# Fitting a minibinder to a putative pre-16S rRNA nuclease

How can a small protein cover nonpolar patches that lie among charged side chains? Burying hydrocarbon is generally favorable, but stripping water from an unpartnered charge is costly. This site on a putative pre-16S rRNA nuclease from Thermaceae mixes both kinds of surface across its helices and loops.

Target sequence: MRVGALDVGEARIGLAVGEEGVPLASGRGYLVRKTLEEDVEALLDFVRREGLGKLVVGLPLRTDLKESAQAGKVLPLVEALRARGVEVELWDERFTTKLAQERLKHAPKRLRRDKGKLDELAAVVLLEDYLARGI

The binder has 75 residues and two helices, and starts as: SELREKRERYKRMIKKLKELIKKRERKIEEIEKKGKKKESKQYIILEILIERNKKMLRKVERKFREVVREEKEEQ

Structure prediction before any mutation:
Amino acid sequence: MRVGALDVGEARIGLAVGEEGVPLASGRGYLVRKTLEEDVEALLDFVRREGLGKLVVGLPLRTDLKESAQAGKVLPLVEALRARGVEVELWDERFTTKLAQERLKHAPKRLRRDKGKLDELAAVVLLEDYLARGI
Amino acid sequence: SELREKRERYKRMIKKLKELIKKRERKIEEIEKKGKKKESKQYIILEILIERNKKMLRKVERKFREVVREEKEEQ
Repeated sequence: MRVGALDVGEARIGLAVGEEGVPLASGRGYLVRKTLEEDVEALLDFVRREGLGKLVVGLPLRTDLKESAQAGKVLPLVEALRARGVEVELWDERFTTKLAQERLKHAPKRLRRDKGKLDELAAVVLLEDYLARGI
Repeated sequence: SELREKRERYKRMIKKLKELIKKRERKIEEIEKKGKKKESKQYIILEILIERNKKMLRKVERKFREVVREEKEEQ
């Protein structure tokens, strides 16, 4: 079964694809967020284009205020996708991306400014960890 | 058998992980030859992915060895 992953941010959604049975993912760029309805339509097109049976959506399950605000921006999109018949699985990313995020904090300003590429990377990391969950 | 199928699945995973790591390491070498080193966006991204892929490879290799051991014990 082909699987997609979303790294949902405020301004952008990072995209990755892979397949169950192999812990490998490929980046697919990012979407610039618009209205909820436009985002849902773009993601439905992504699902169809890539032949995906499921979307994995990262959700940091920490209790600090920033993580709570992030959940509020992610969950409406998840609910809308499920309402359109998309199988969506939430995946806890607190510990799987932490070291990568810390390295990126200290990266050159030019890399930090290319936020779309960072969102794509986050989606690749998220999906590879998810695909390895049965190992 | 279930153990044999699991062994073959891990073997395929190991092969694909090694191939991916080599591909990404070759890309790092190309970046270094062009003089765009540790400050390159692509370089930093590749390092992060390689580090994670190597950790995953070690995990799958451990699981593979466990299955091989279990197969011998059944024989």

Every structure and binding outcome here is computed, with no measurement behind it. Each mutant is made from, and compared with, the best design so far, called the incumbent.

## 1. Y10A

Q: Binder Y10, in helix 1, makes no consistent target contact. Is Y10A predicted to bind worse than the incumbent?

A: Yes, worse, with no reliable bound arrangement. Target contacts do not explain this; the tyrosine may support the binder's own fold.

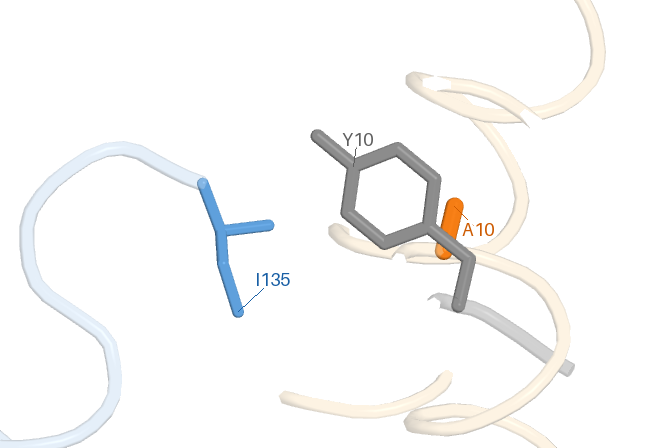
Y10A with target I135, showing the old side chain in gray, the new in orange and the target in blue. Only one of the repeated predictions is pictured each time, with dashes for its possible hydrogen bonds; the text follows the consensus of the predictions, so the two can differ.

## 2. L17M

Q: Binder L17, in helix 1, grazes target P23 and L24. Is predicted binding weaker or stronger with L17M?

A: Stronger, making this the incumbent. M17 settles against target P23, perhaps because an unbranched chain fits this loop better. The gain comes although binder R52 loses its salt bridge to target D129, and binder K59 its hydrogen bond to the target's I135 backbone.

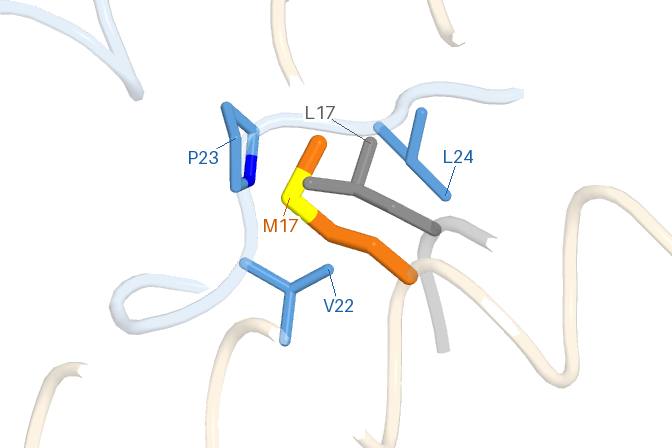
L17M with target V22, P23 and L24.

## 3. K34E and I45M

Q: Binder K34, in helix 1, has no regular target partner, while I45, in helix 2, brushes target K117 and L121. Would K34E with I45M help or hurt the modelled interaction?

A: Neither, really, so the incumbent stays. M45 rests on target L121, and E34 finds no steady partner. Their separate effects are unknown.

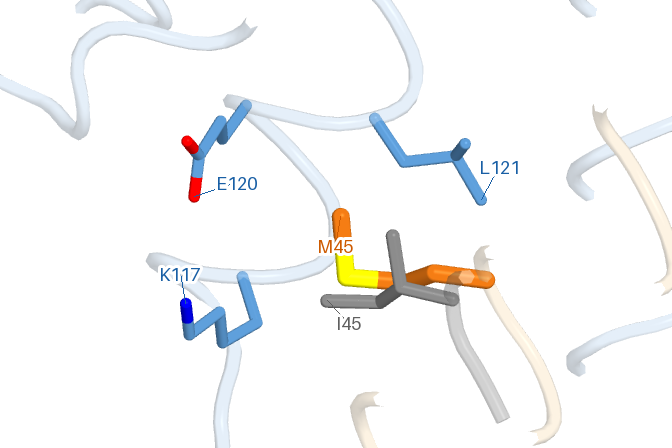
I45M with target K117, E120 and L121.

## 4. M17F and E51K

Q: Binder M17 lies against target P23, and E51, in helix 2, forms a salt bridge with target R103. Say we introduce M17F and E51K: gain, loss or no real change in predicted binding?

A: Loss, and the mutant's placement becomes uncertain. Crowding by the ring, repulsion from target R103, or both could be responsible.

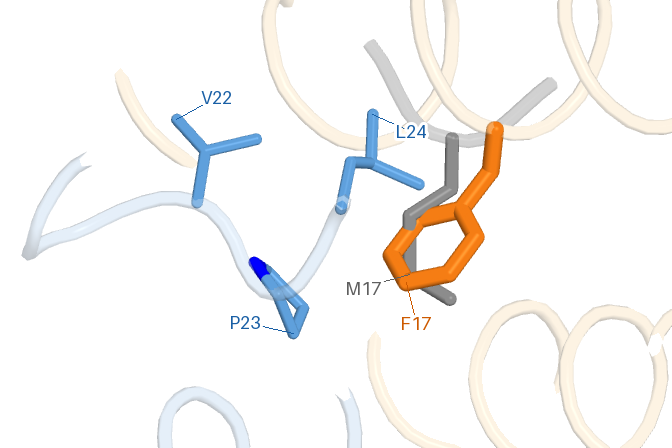
M17F with target V22, P23 and L24.

## 5. M17R

Q: Binder M17 makes nonpolar contact with target P23. How does M17R compare with the incumbent in predicted affinity?

A: It falls far short, yielding no convincing complex. A charged group is probably expensive to bury against this nonpolar loop.

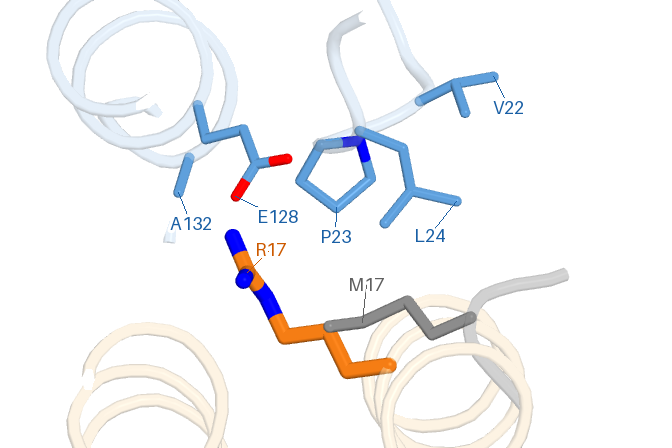
M17R with target V22, P23, L24, E128 and A132.

## 6. L49A

Q: Binder L49, in helix 2, sits against target L121 and V124. What binding outcome is expected for L49A?

A: Likely impaired, with no well-defined docking. Alanine is presumably too short to cover this hydrophobic patch of target helix.

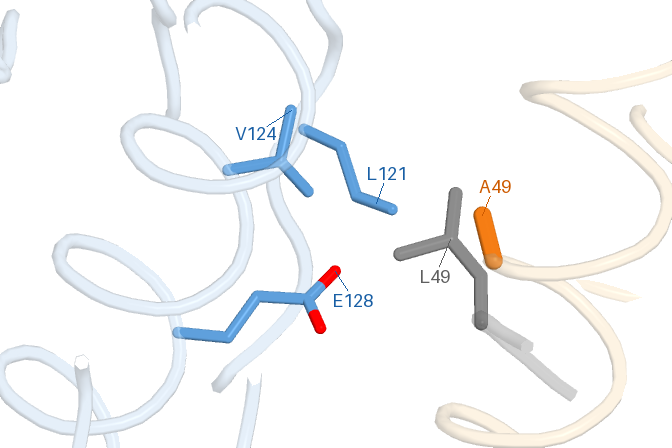
L49A with target L121, V124 and E128.

## 7. I48Y

Q: Binder I48, in helix 2, contacts target R103 and L104. Is I48Y predicted to bind worse than the incumbent?

A: No, it is about equivalent, and I48 stays. The tyrosine meets target A100, R103 and L121, apparently trading one packing arrangement for another of similar value.

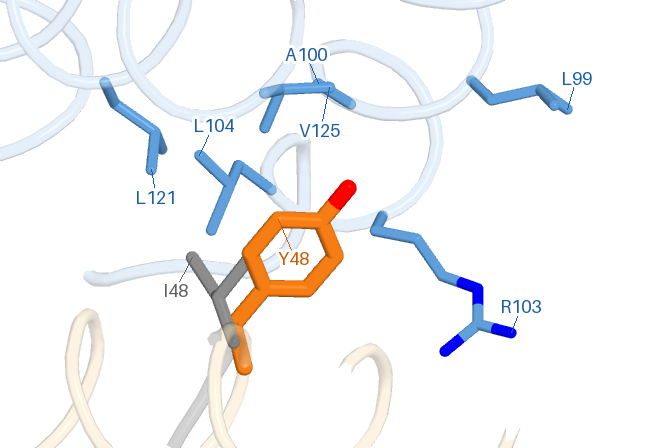
I48Y with target A100, R103, L104 and L121.

## 8. K59M

Q: Binder K59, in helix 2, leans on target I135. Is modelled binding weaker or stronger with K59M?

A: Neither, so lysine remains. M59 touches the same residue, suggesting that the nonpolar stem matters more here than the charge.

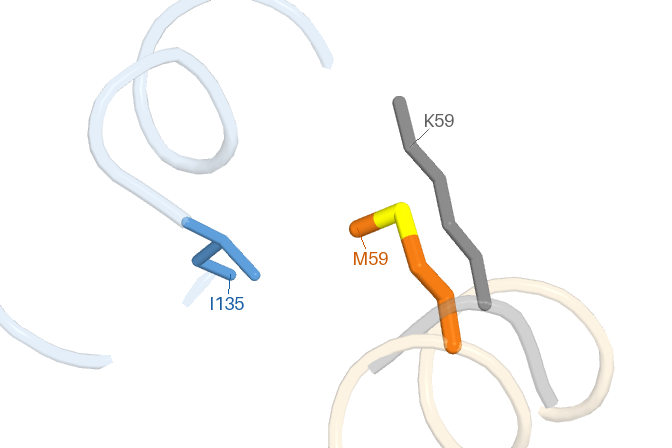
K59M with target I135.

## 9. L20I

Q: Binder L20, in helix 1, meets target L24. Would L20I help or hurt the predicted interaction?

A: Neither, really, and it is not kept. Isoleucine preserves the contact, probably because it matches leucine in size and nonpolar character.

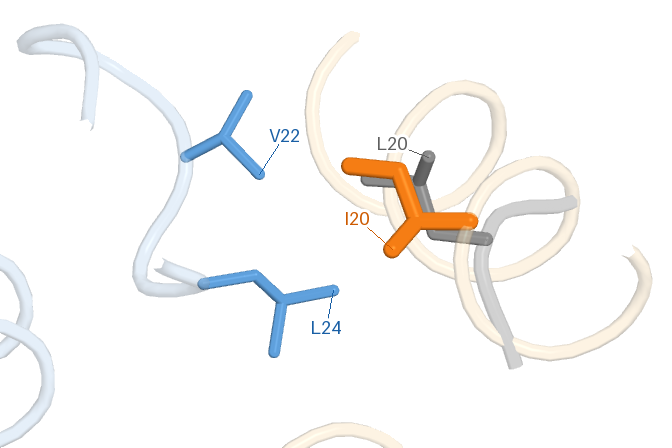
L20I with target V22 and L24.

## 10. M17Y

Q: Binder M17 rests on target P23. Say we introduce M17Y: gain, loss or no real change in computed binding?

A: A large loss, leaving no dependable bound structure. The rigid ring may fit poorly, and its hydroxyl may be buried without a partner.

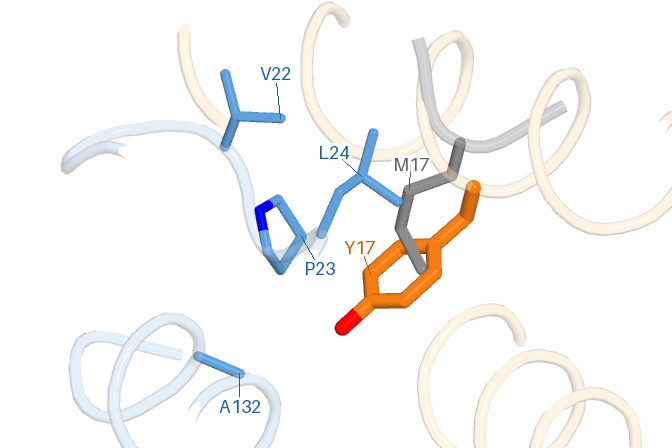
M17Y with target V22, P23, L24 and A132.

## 11. V60M

Q: Binder V60, in helix 2, touches the target's last residue, I135. How does V60M compare with the incumbent in predicted affinity?

A: It falls short, and the binder cannot be placed reliably. This spot may suit compact valine better than a longer chain.

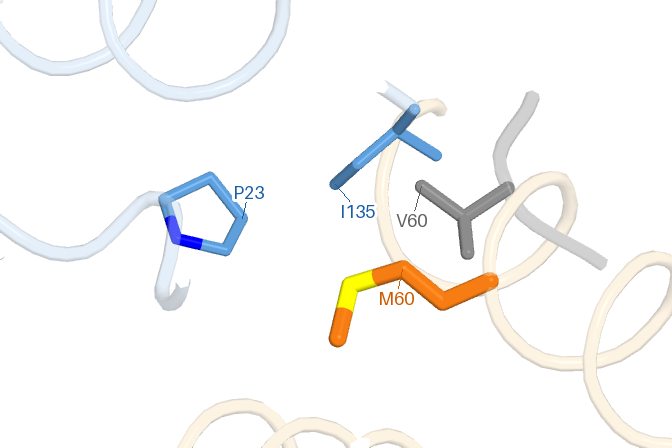
V60M with target P23 and I135.

## 12. K41I

Q: Binder K41, early in helix 2, lies against target D114 and forms a salt bridge with it. What binding outcome is expected for K41I?

A: Likely much improved, and this becomes the incumbent. I41 nestles against target L111, D114 and K117, while binder R52 regains its salt bridge to target D129. Covering the leucine and the lysine's hydrocarbon stem plausibly outweighs a charge pair that competes with water.

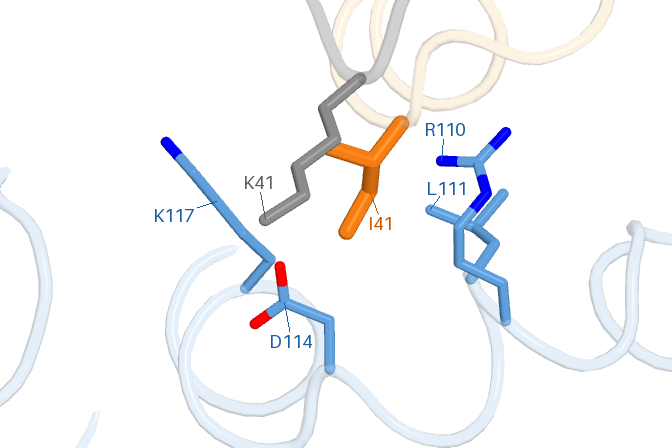
K41I with target R110, L111, D114 and K117.

## 13. L20F

Q: Binder L20 still contacts target L24. Is predicted binding weaker or stronger with L20F?

A: Stronger, so F20 carries forward. It keeps that partner, perhaps covering it more fully with its broad ring. Elsewhere, binder M13 gains contact with target V22, and binder I48 loses contact with target L104.

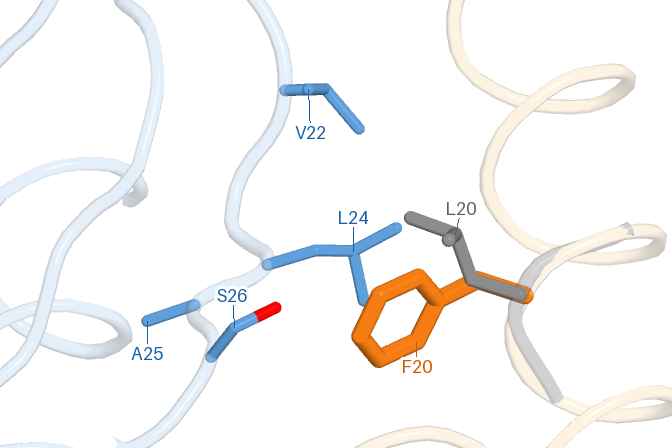
L20F with target V22, L24, A25 and S26.

## 14. F20I

Q: Binder F20 now lies on target L24. Would F20I help or hurt the modelled interaction?

A: Hurt, so F20 stays. I20 still reaches target L24, but binder M13 leaves target V22 as binder I48 returns to target L104. This reversal suggests that the ring also influences how the binder sits.

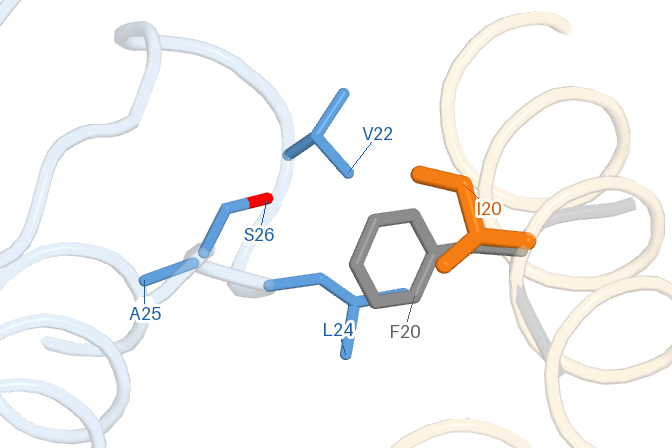
F20I with target V22, L24, A25 and S26.

## 15. M17F

Q: In this incumbent, binder M17 touches target P23 and L24. Say we introduce M17F alone: gain, loss or no real change in predicted binding?

A: Loss, even though F17 contacts target V22 as well as P23 and L24. The contacts do not explain it; a stiff ring may fit less comfortably than flexible methionine.

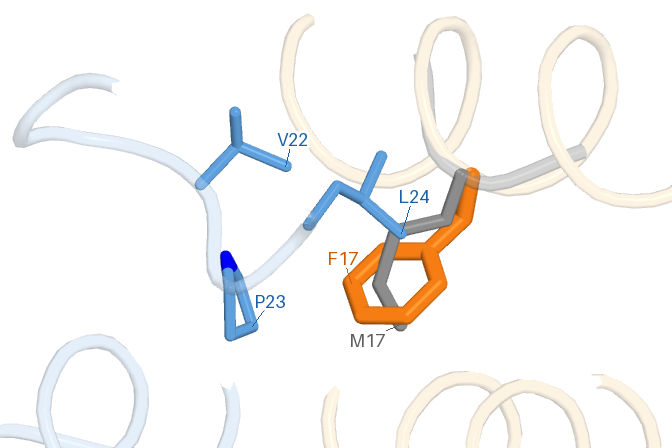
M17F with target V22, P23 and L24.

## 16. I44F and R52F

Q: In helix 2, binder I44 meets target P108 and L111, while binder R52 touches target V125 and pairs with D129. How does I44F with R52F compare with the incumbent in predicted affinity?

A: It outperforms the incumbent and replaces it. F44 adds target A107, and F52 covers target L99, A100 and V125, giving up the salt bridge. Binder Q42 gains a hydrogen bond to target K117, and binder I48 recovers target L104. Broader nonpolar coverage probably helps, but neither substitution can be credited alone.

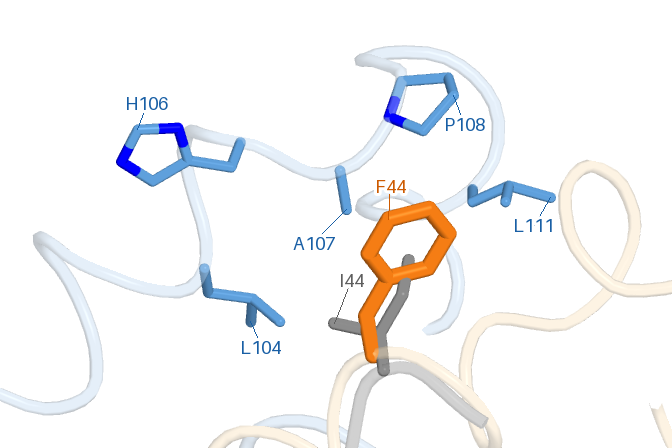
I44F with target L104, H106, A107, P108 and L111.

## 17. F20G and E51K

Q: Binder F20 covers target L24, and binder E51 pairs with target R103. What binding outcome is expected for F20G with E51K?

A: Likely impaired, so neither is kept. G20 only skims target L24, and K51 lies against the like-charged target R103. Binder M17 also loses target L24, and binder M56 loses target P23. Lost packing and repulsion could each contribute.

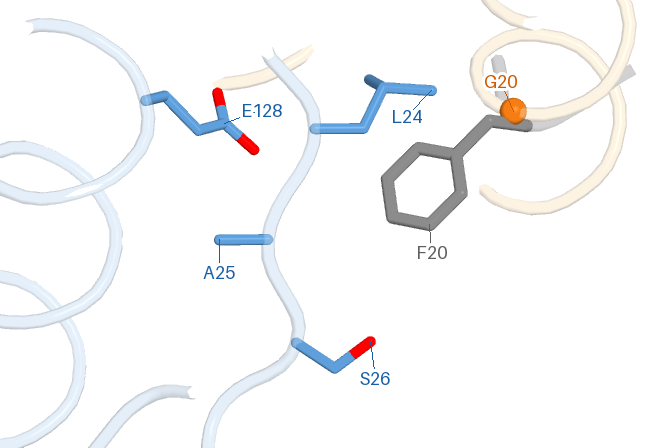
F20G with target L24, A25, S26 and E128.

## 18. I45N

Q: Binder I45 rests against target K117 and L121. Is I45N predicted to bind worse than the incumbent?

A: No, it is about equivalent, and I45 stays. N45 still touches target L121 and hydrogen-bonds to the target's K117 backbone. Binder I41 gains target L118, but binder Q42 loses its bond to target K117, so the changes may cancel.

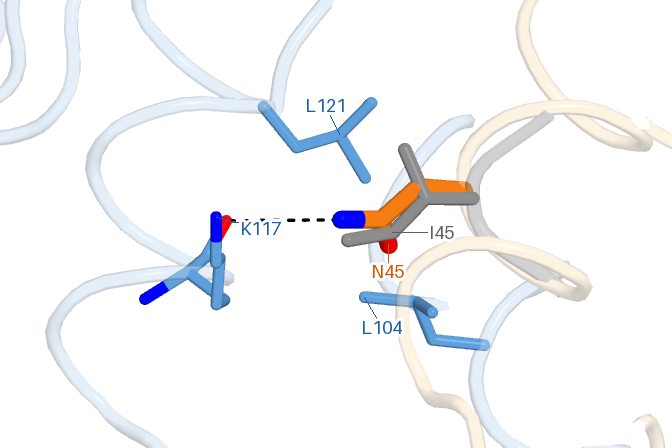
I45N with target L104, K117 and L121.

## What this target wants

The best design is mutant 16, which carries L17M, L20F, K41I, I44F and R52F. It is predicted to bind far better than the start, with a confidently modelled interface.

Final sequence: SELREKRERYKRMIKKMKEFIKKRERKIEEIEKKGKKKESIQYFILEILIEFNKKMLRKVERKFREVVREEKEEQ

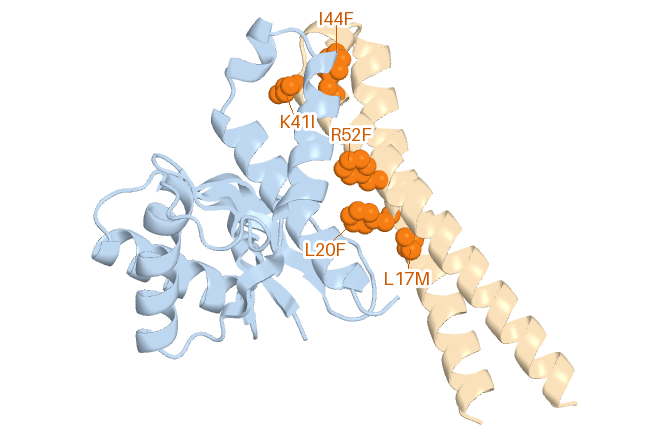
The final complex, with the target pale blue, the binder pale orange and side chains that differ from the start as orange spheres.

Against the target's V22–L24 loop, the predictions favor flexible methionine at binder position 17 and phenylalanine at 20. Along binder helix 2, they favor isoleucine at 41 beside target L111 and K117, leucine at 49 on target L121 and V124, and compact valine at 60 against target I135. Phenylalanines at binder positions 44 and 52 are favored as a pair.

Keeping binder E51 opposite target R103 looks sensible, although its reversal is never tested alone. Binder positions 45, 48 and 59 tolerate the alternatives tried, without clear benefit. The predictions argue against arginine or aromatic rings at binder position 17, smaller side chains at 20 or 49, methionine at 60, and alanine in place of Y10, even though that tyrosine has no steady target contact.